An antibody Fv against a RelE/ParE family toxin

A tryptophan, set on a helix between a tyrosine and an arginine, is the most distinctive residue of this site. The target is a type II toxin-antitoxin system RelE/ParE family toxin from Bacteroidota, possibly a single domain of it. Every structure and binding outcome here comes from prediction, and none has been measured.

Target sequence: MDGKEIRWSLKAIQDKIAILDYWMNRNKSKAYSQKLDRLFDRALNSAARNPASGKKTDYRNVRIRIVSHYLIFYLIQEKHIEVVRILDSRRNLSSLNL

Starting Fv: VH: QVQLVQSGAEVKKPGASVKVSCKASGYDITDGPLHWVRQAPGQGLEWMGWILPLINLTNFAQIFQGRVTLTRDTSISTAYMDLNRLKSDDTAVYYCARDYYDEEKDDPEGMAVWGAGTTVTVSS VL: DIQMTQSPSSLSASVGDRVTITCQASQDITFLLNWYQQQPGKAPKLLIYDADNLHTGVPSRFSGSGSGTDFTFTISSLQPEDIGTYYCQQDFTPPTFGGGTKLEIK

Folding the sequences together gives this model.
């Protein structure tokens, strides 16, 4: 069983790009960014196979997977999961609005 | 200046529970994770879990799953660690610690701000 | 969980000596390793984050290096105030600490 389809919101794509670019520029190397990208893919594939295993939120059908310091928020839909945001847990999240 | 002020020492019997508080000042407690780390006498540091106070999200070390509860009251800038079903080997100093984020460098760092620790003694 | 093996468990050195402590992770953690100092009776203090970055206010005699599974912490010229226990901590998955290295001054 391959699980649900994975779709990406525009904001989640932008979140991921910003995260990977930050580490590449800070470290002058792609190594950690490439590892993070693989870990995000692995976590999302796992979430697609078992969407209810993610940590619960106050929002119905929104779950969280934790990868390193990052919170992957995804919405469970009938035929897919939608990646809504990828946020750094160490940053100020007070402006977060789901 | 950023500080974490912890509650005072506790003496407990096996089977009891303890609640340790950690009051943040000099920053908004909702800005990033707050960790709990303990240290038994003569031993090393042991990570217990963290709470992300903004959204009340918690994560725990596997050995503490089911015994530790992490909570917060953001209106008084305070986080809490509850440990239940205490055993003698839970005798330790319990620390809260904040991940540091350098806003000017946009640079996440490690646990740079620590409370002074709360000694919990479990004895019969 | 990622196991952190720290060596040596204790060491004794003279003021001015170069001190080296190592830390080995049970799996690849890239560079996500922090170093802490804990002086007797005090809370831990962050020295180095992400293998080789000095935390603000930490003296330049402290340094770190490594990536993958093998990491090194160095004090280039030991000072009397450097007494204490040093811990590595992996920051890749839920944090875990090394067993510590107790540093004594001869």
């Amino acid at each position: 069983m391959d699980g649900k389809e994975i779709r990406w919101s525009l904001k989640a794509i932008q979140d991921k790009i910003a995260i990977l670019d930050y580490w590449m520029n800070r470290n002058k190397s792609k190594a950690y960014s490439q590892k993070l990208d693989r870990l995000f893919d692995r976590a999302l594939n796992s979430a697609a196979r078992n969407p209810a295993s993610g940590k619960k939120t106050d929002y119905r059908n929104v779950r969280i997977r934790i990868v390193s310091h990052y919170l992957i928020f995804y919405l469970i839909q009938e035929k897919h999961i939608e990646v809504v945001r990828i946020l750094d847990s160490r940053r100020n999240l007070s402006s977060l609005n789901l | 200046q950023v500080q974490l002020v912890q509650s005072g020492a506790e003496v407990k019997k096996p089977g009891a529970s303890v609640k340790v508080s950690c009051k943040a000042s000099g920053y908004d407690i909702t800005d990033g994770p707050l960790h709990w780390v303990r240290q038994a006498p003569g031993q090393g540091l042991e990570w217990m879990g963290w709470i992300l106070p903004l959204i009340n999200l918690t994560n725990f070390a596997q050995i503490f799953q089911g015994r530790v509860t992490l909570t917060r009251d953001t209106s008084i800038s305070t986080a809490y660690m509850d440990l239940n079903r205490l055993k003698s080997d839970d005798t330790a100093v319990y620390y809260c610690a904040r991940d540091y984020y350098d806003e000017e460098k946009d640079d996440p760092e490690g646990m740079a701000v620590w409370g002074a620790g709360t000694t919990v003694t479990v004895s019969s | 969980d990622i196991q952190m093996t720290q060596s040596p468990s204790s060491l004794s050195a003279s003021v001015g000596d170069r001190v080296t402590i190592t830390c080995q992770a049970s799996q690849d953690i890239t560079f996500l390793l922090n170093w802490y100092q804990q002086q007797p009776g005090k809370a831990p203090k962050l020295l180095i984050y992400d293998a080789d970055n000095l935390h603000t206010g930490v003296p330049s005699r402290f340094s770190g290096s490594g990536s993958g599974t093998d990491f090194t912490f160095t004090i280039s010229s030991l000072q009397p105030e450097d007494i204490g226990t040093y811990y590595c901590q992996q920051d890749f998955t839920p944090p875990t600490f090394g067993g510590g290295t107790k540093l004594e001054i001869k």

Numbering runs sequentially along each chain. The prefixes H: and L: mark the binder's heavy and light chains, and unprefixed residues are the target's. At the start, the light chain faces Trp23, Arg26, Tyr32 and Lys35, CDR-H2 covers Ile64, Ile66 and Leu71, and CDR-H3 meets Tyr22, Arg90 and Arg91. Each step is compared with the current lead, initially the starting Fv.

For the first step, L:Asp50Trp in CDR-L2, the predicted change in binding is essentially none. The aspartate forms a salt bridge with Arg26, whereas the indole lies against Tyr22, Trp23 and Arg26. Added aromatic surface plausibly offsets the lost charge pair. The starting Fv remains the current lead.

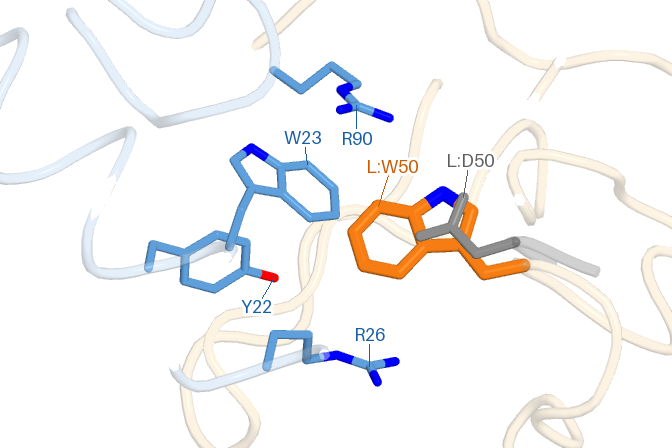
L:Asp50Trp near Tyr22, Trp23, Arg26 and Arg90, with the old side chain gray, the new one orange and target residues blue. In every panel, a dashed line is a polar contact in that particular model; the discussion ignores those that don't recur across predictions.

H:Glu109Gln with L:Thr93Asp renders the binder far more potent in the prediction. H:Glu109 only grazes Arg90, the glutamine makes no lasting contact, and neither residue at L:93 engages the target. The contacts do not explain the gain, and neither mutation can be credited alone. Both enter the current lead.

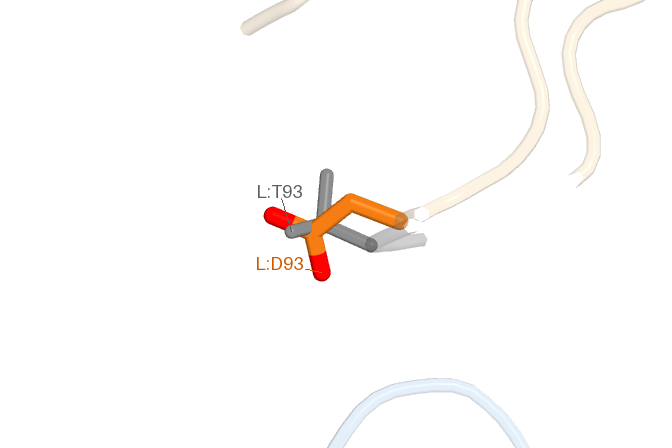
L:Thr93Asp, with no target residue close enough to be drawn.

H:Leu52Tyr with H:Asp107Gln is predicted to weaken binding greatly. In CDR-H2 the leucine brushes Leu71, Ser89 and Leu93, while in CDR-H3 the aspartate hydrogen-bonds to Tyr22 and pairs with Arg26. The mutant cannot be placed reliably on the target, so crowding by the ring and loss of the charge are only possible causes. The pair is dropped.

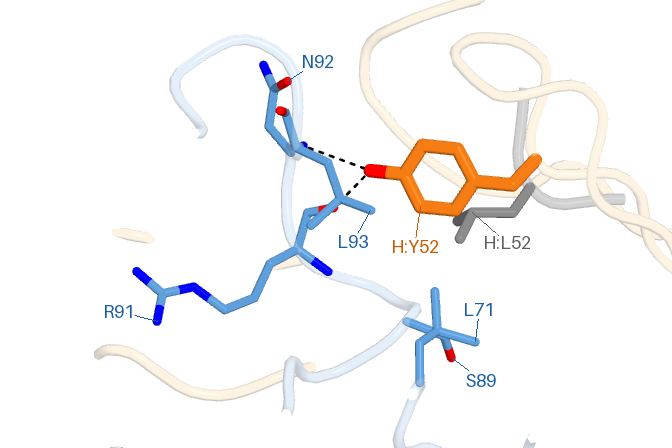
H:Leu52Tyr with Leu71, Ser89, Arg91, Asn92 and Leu93.

H:Leu57Phe, in CDR-H2, seems to diminish predicted affinity. The leucine nestles against Lys55, Ile64 and Leu71; the ring keeps the first two but trades Leu71 for Ile66. H:Trp50 loses Ile66, the backbone hydrogen bond between H:Thr58 and Lys55 disappears, and L:Leu32 leaves Tyr32. The larger side chain probably displaces its neighbours, and the leucine stays.

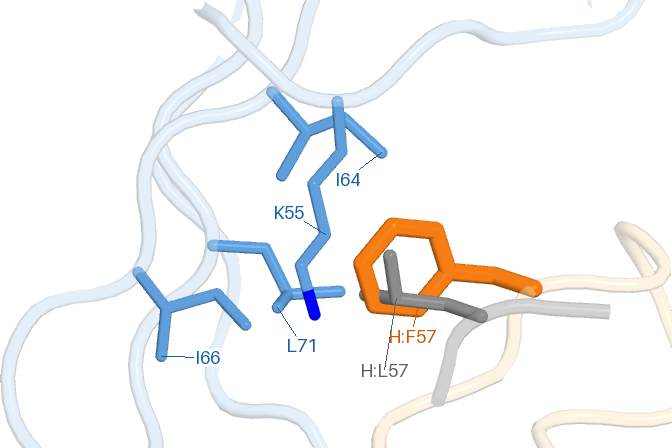
H:Leu57Phe with Lys55, Ile64, Ile66 and Leu71.

Against the target, H:Asn59Leu makes for a worse binder in the model. This CDR-H2 asparagine rests against Ile66, which the leucine hardly reaches despite being more hydrophobic. H:Trp50 also loses Ile66, and H:Asp106 its backbone hydrogen bond to Tyr22. Shape appears to matter more than hydrophobicity here, and the asparagine is kept.

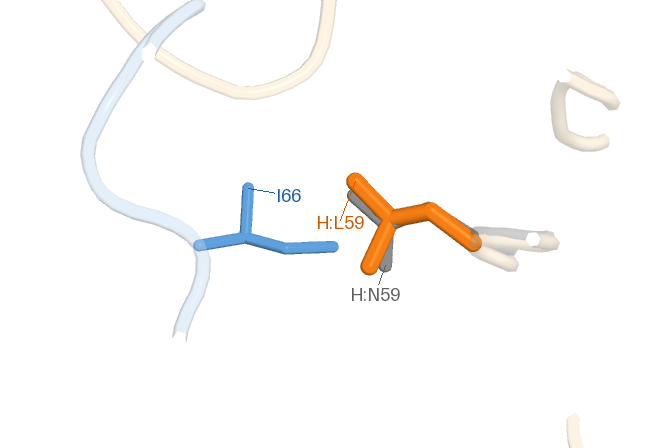
H:Asn59Leu beside Ile66.

For H:Asn56Gly, also in CDR-H2, the computed change in binding is a decrease. Neither residue holds a contact with the target, yet L:Phe31, on the other chain, loses Trp23 and Tyr32. Glycine may loosen the loop and shift the whole Fv, though local contacts offer no explanation. The current lead stands.

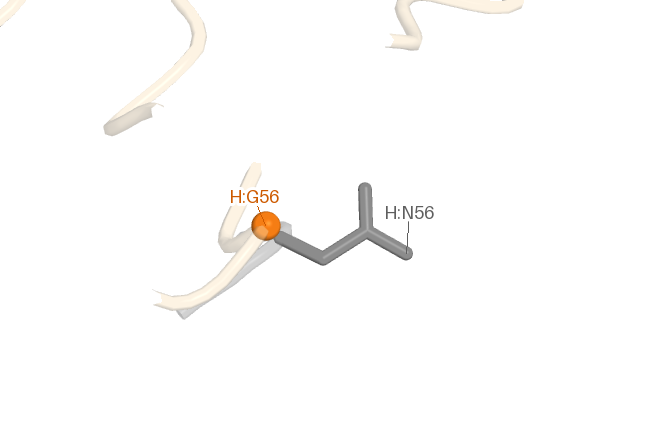
H:Asn56Gly, with no target residue near enough to be shown.

L:Asp28Ser with L:Phe31Tyr, both in CDR-L1, is expected to render the binder less potent. The serine gives up a backbone hydrogen bond with Lys35. The phenylalanine spans Trp23, Asn27 and Tyr32, whereas the tyrosine keeps Trp23 and turns to Arg26, hydrogen-bonding to it. L:Leu32 gains Trp23, but L:Asp50 lies less closely against Arg26 and H:Asp106 loses its bond to Tyr22. The new contacts apparently fail to repay the rearrangement, and neither mutation is kept.

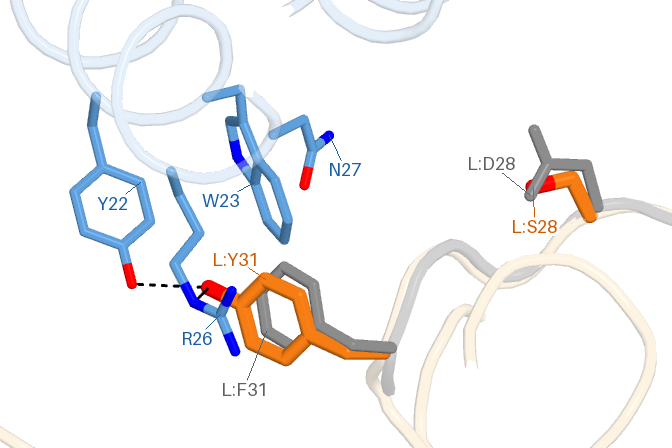
L:Phe31Tyr and L:Asp28Ser with Tyr22, Trp23, Arg26 and Asn27, the old binder laid onto the new pose.

L:Tyr49Gln with L:Asp50Gln weakens modelled binding to the target. The framework tyrosine skims Arg26, and its replacement touches nothing consistently. L:Gln50 meets Trp23 and swaps the Arg26 salt bridge for hydrogen bonds. H:Tyr101 gains Arg90 and H:Leu52 gains Ser89, while H:Pro108 loses Arg91. Since tryptophan at L:50 is tolerated, lost charge alone is an unlikely explanation; glutamine may compensate less well, or L:Tyr49 may support the loop. Both are set aside.

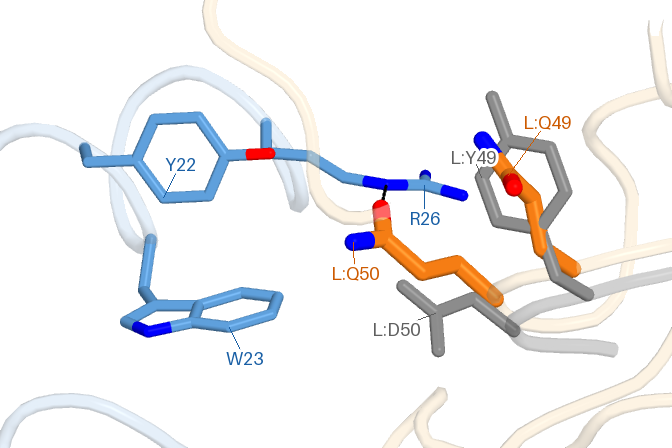
L:Asp50Gln and L:Tyr49Gln with Tyr22, Trp23 and Arg26.

H:Asp31Thr with H:Asp106Leu seems to leave computed affinity intact. In CDR-H1, the threonine settles against Asn92, which the aspartate only brushes. In CDR-H3, the leucine keeps the backbone hydrogen bond to Tyr22 but cannot pair with Arg91, and H:Tyr101 and H:Pro108 lose contacts with that arginine too. H:Glu103 takes over the salt bridge, which may explain the tolerance. The current lead is unchanged.

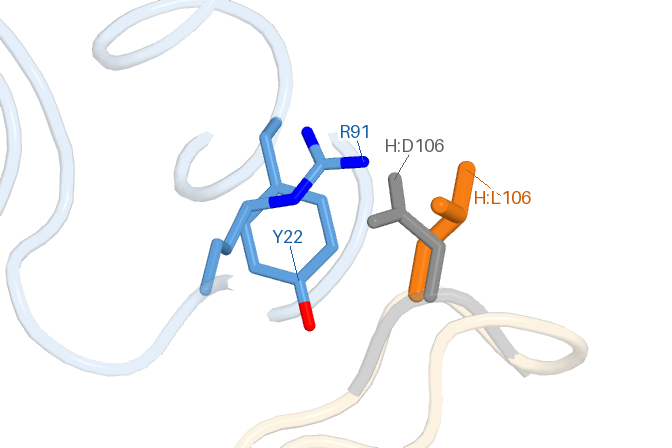
H:Asp106Leu with Tyr22 and Arg91.

H:Leu52Met with H:Leu54Phe makes for a worse predicted binder. The methionine presses on Leu71 and Ser89, which the leucine merely grazes, and the phenylalanine extends from Leu93 to Ser94 and Leu96. However, H:Pro33 loses Arg90 and H:Tyr101 its hydrogen bond to Arg91. Extra bulk in CDR-H2 may push that target loop away from the other CDRs. Both leucines stay.

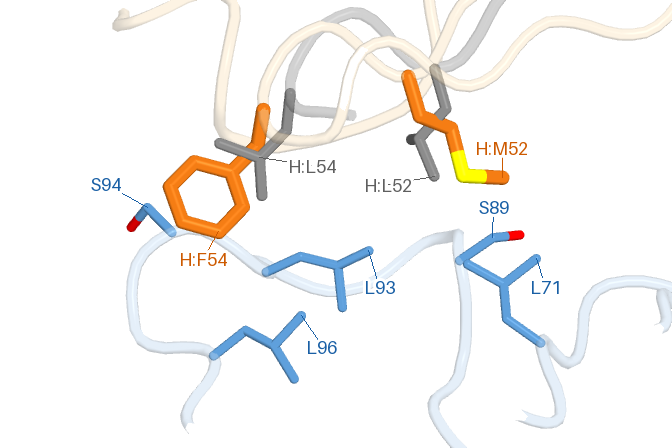
H:Leu54Phe and H:Leu52Met with Leu71, Ser89, Leu93, Ser94 and Leu96.

For H:Leu52Pro, the modelled change in binding is a large decrease. The leucine's contacts with Leu71, Ser89 and Leu93 are light, yet without it no dependable complex emerges. Proline restricts the backbone and removes an amide hydrogen, so it may distort CDR-H2. Together with the tyrosine and methionine variants, this suggests a position that shapes the loop. The mutation is discarded.

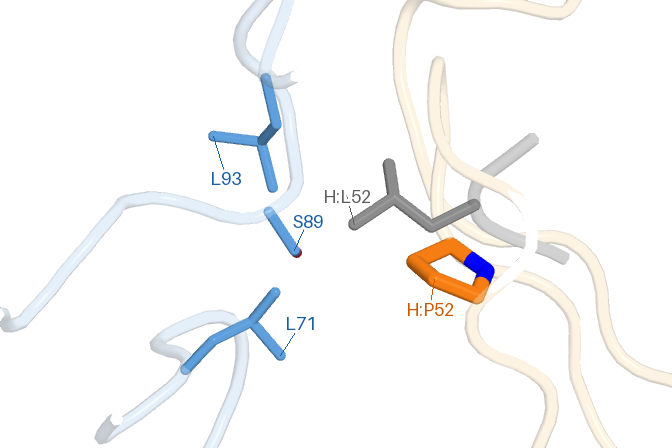
H:Leu52Pro with Leu71, Ser89 and Leu93.

L:Thr30Asp, in CDR-L1, is predicted to render the binder more potent. The threonine touches Tyr32; the aspartate keeps that contact, reaches Lys35 and forms a salt bridge with it. H:Leu52 also closes on Leu93. Adding a complementary charge without disturbing the existing fit is the likely benefit, and the mutation joins the current lead.

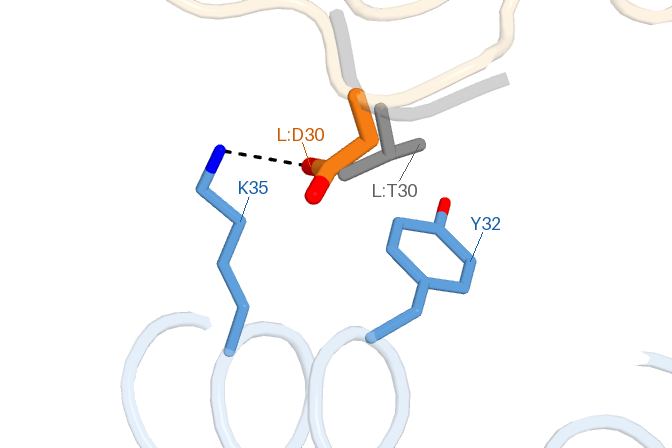
L:Thr30Asp with Tyr32 and Lys35.

L:Leu32Trp, in the same loop, greatly weakens computed binding. The leucine touches only Tyr32, while the indole hydrogen-bonds to it and also reaches Trp23, His69 and Arg90. L:Asp91 draws closer to His69, but the heavy chain pays: H:Leu52 loses Leu93, H:Asn59 loses Ile66 and H:Asp107 loses its salt bridge with Arg26. The ring probably acts as a wedge, and the leucine is retained.

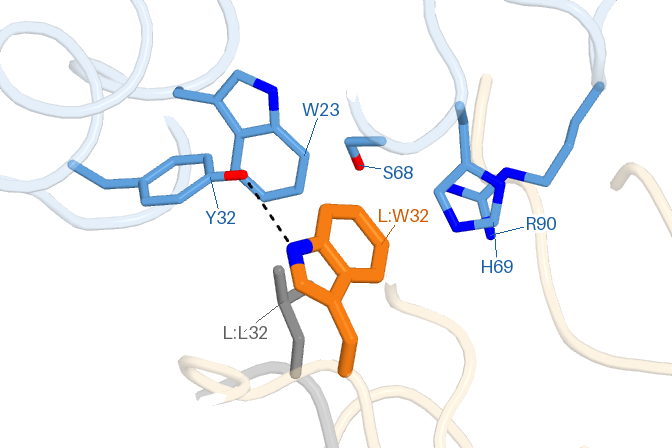
L:Leu32Trp with Trp23, Tyr32, Ser68, His69 and Arg90.

L:Phe31Pro with L:Phe92Leu seems to leave expected affinity about where it is. The proline keeps Tyr32 but gives up Trp23 and Asn27. In CDR-L3, the leucine preserves a backbone hydrogen bond with Ser68 but loses Lys35 and Leu39. L:Asp30 exchanges its Tyr32 contact and Lys35 salt bridge for a backbone hydrogen bond with the lysine, and H:Asp99 gains Arg90. The contacts do not explain why these losses cost so little. The current lead stands.

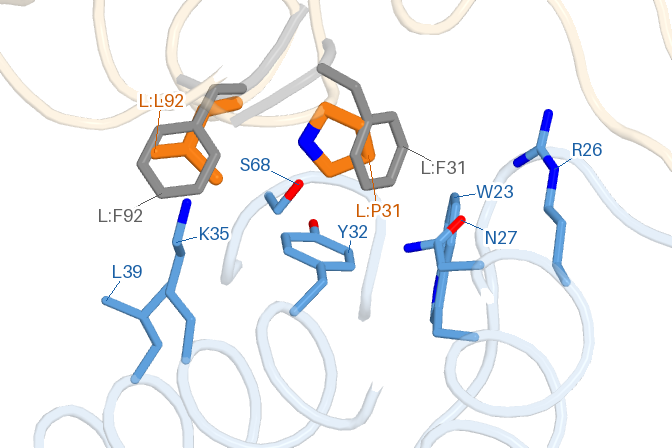
L:Phe92Leu and L:Phe31Pro with Trp23, Arg26, Asn27, Tyr32, Lys35, Leu39 and Ser68.

H:Leu54Asp with H:Pro108Val makes for a worse binder by prediction. The aspartate all but lets go of Leu93, a poor partner for a charge. The valine keeps the proline's contacts with Arg90 and Arg91 but may stiffen CDR-H3 less. H:Asp99 gains Arg90, while H:Pro33 loses Ser89, H:Asp107 its Arg26 salt bridge and L:Asp91 its backbone bond with His69. Either mutation could be responsible, and neither is kept.

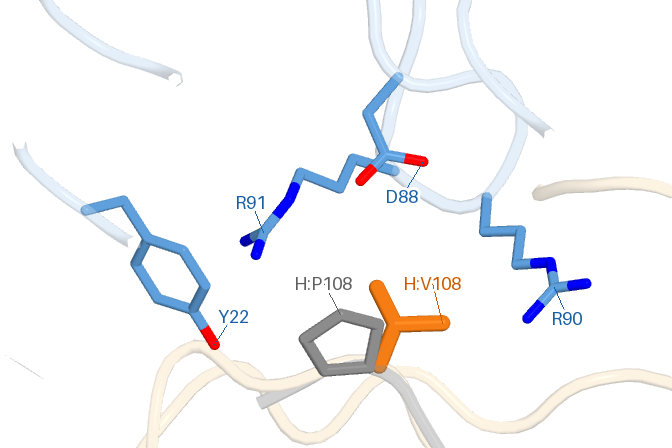
H:Pro108Val with Tyr22, Asp88, Arg90 and Arg91.

The best design overall carries H:Glu109Gln, L:Thr93Asp and L:Thr30Asp. It is predicted to bind far better than the starting Fv, with a confidently modelled interface.

Final Fv: VH: QVQLVQSGAEVKKPGASVKVSCKASGYDITDGPLHWVRQAPGQGLEWMGWILPLINLTNFAQIFQGRVTLTRDTSISTAYMDLNRLKSDDTAVYYCARDYYDEEKDDPQGMAVWGAGTTVTVSS VL: DIQMTQSPSSLSASVGDRVTITCQASQDIDFLLNWYQQQPGKAPKLLIYDADNLHTGVPSRFSGSGSGTDFTFTISSLQPEDIGTYYCQQDFDPPTFGGGTKLEIK

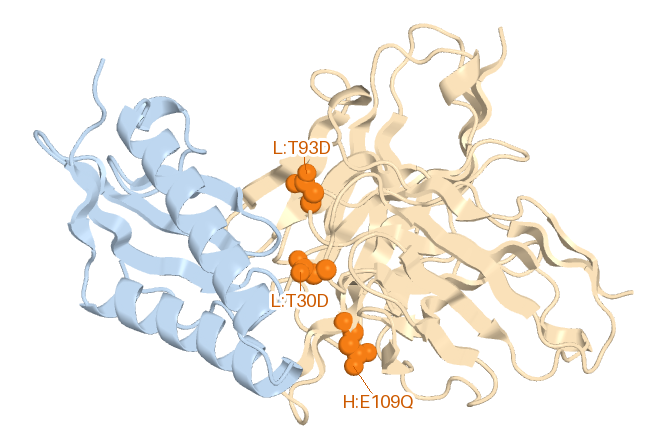
The final complex, target pale blue and binder pale orange, with side chains that differ from the start as orange spheres.

The predictions favor acidic partners for this target's basic residues: L:Asp28 and L:Asp30 at Lys35, L:Asp50 and H:Asp107 at Arg26, and H:Asp106 at Arg91. Individual salt bridges appear dispensable when other contacts replace them. H:Gln109 and L:Asp93 are favored as a pair, although neither steadily touches the target.

The hydrophobic surface of Ile64, Leu71 and Leu93 is best served by the leucines at H:52, H:54 and H:57, with H:Trp50 and H:Asn59 over Ile66. In the light chain, Tyr32 suits a modest side chain at L:32, and L:Asp91 hydrogen-bonds to His69. The phenylalanines at L:31 and L:92 cover Trp23 and Leu39, but can be replaced together at little predicted cost.

The predictions disfavor larger rings at L:32 and H:57, proline at H:52, glycine at H:56 and leucine at H:59. Above all, they argue against buying local contacts with bulk that unseats the rest of the interface.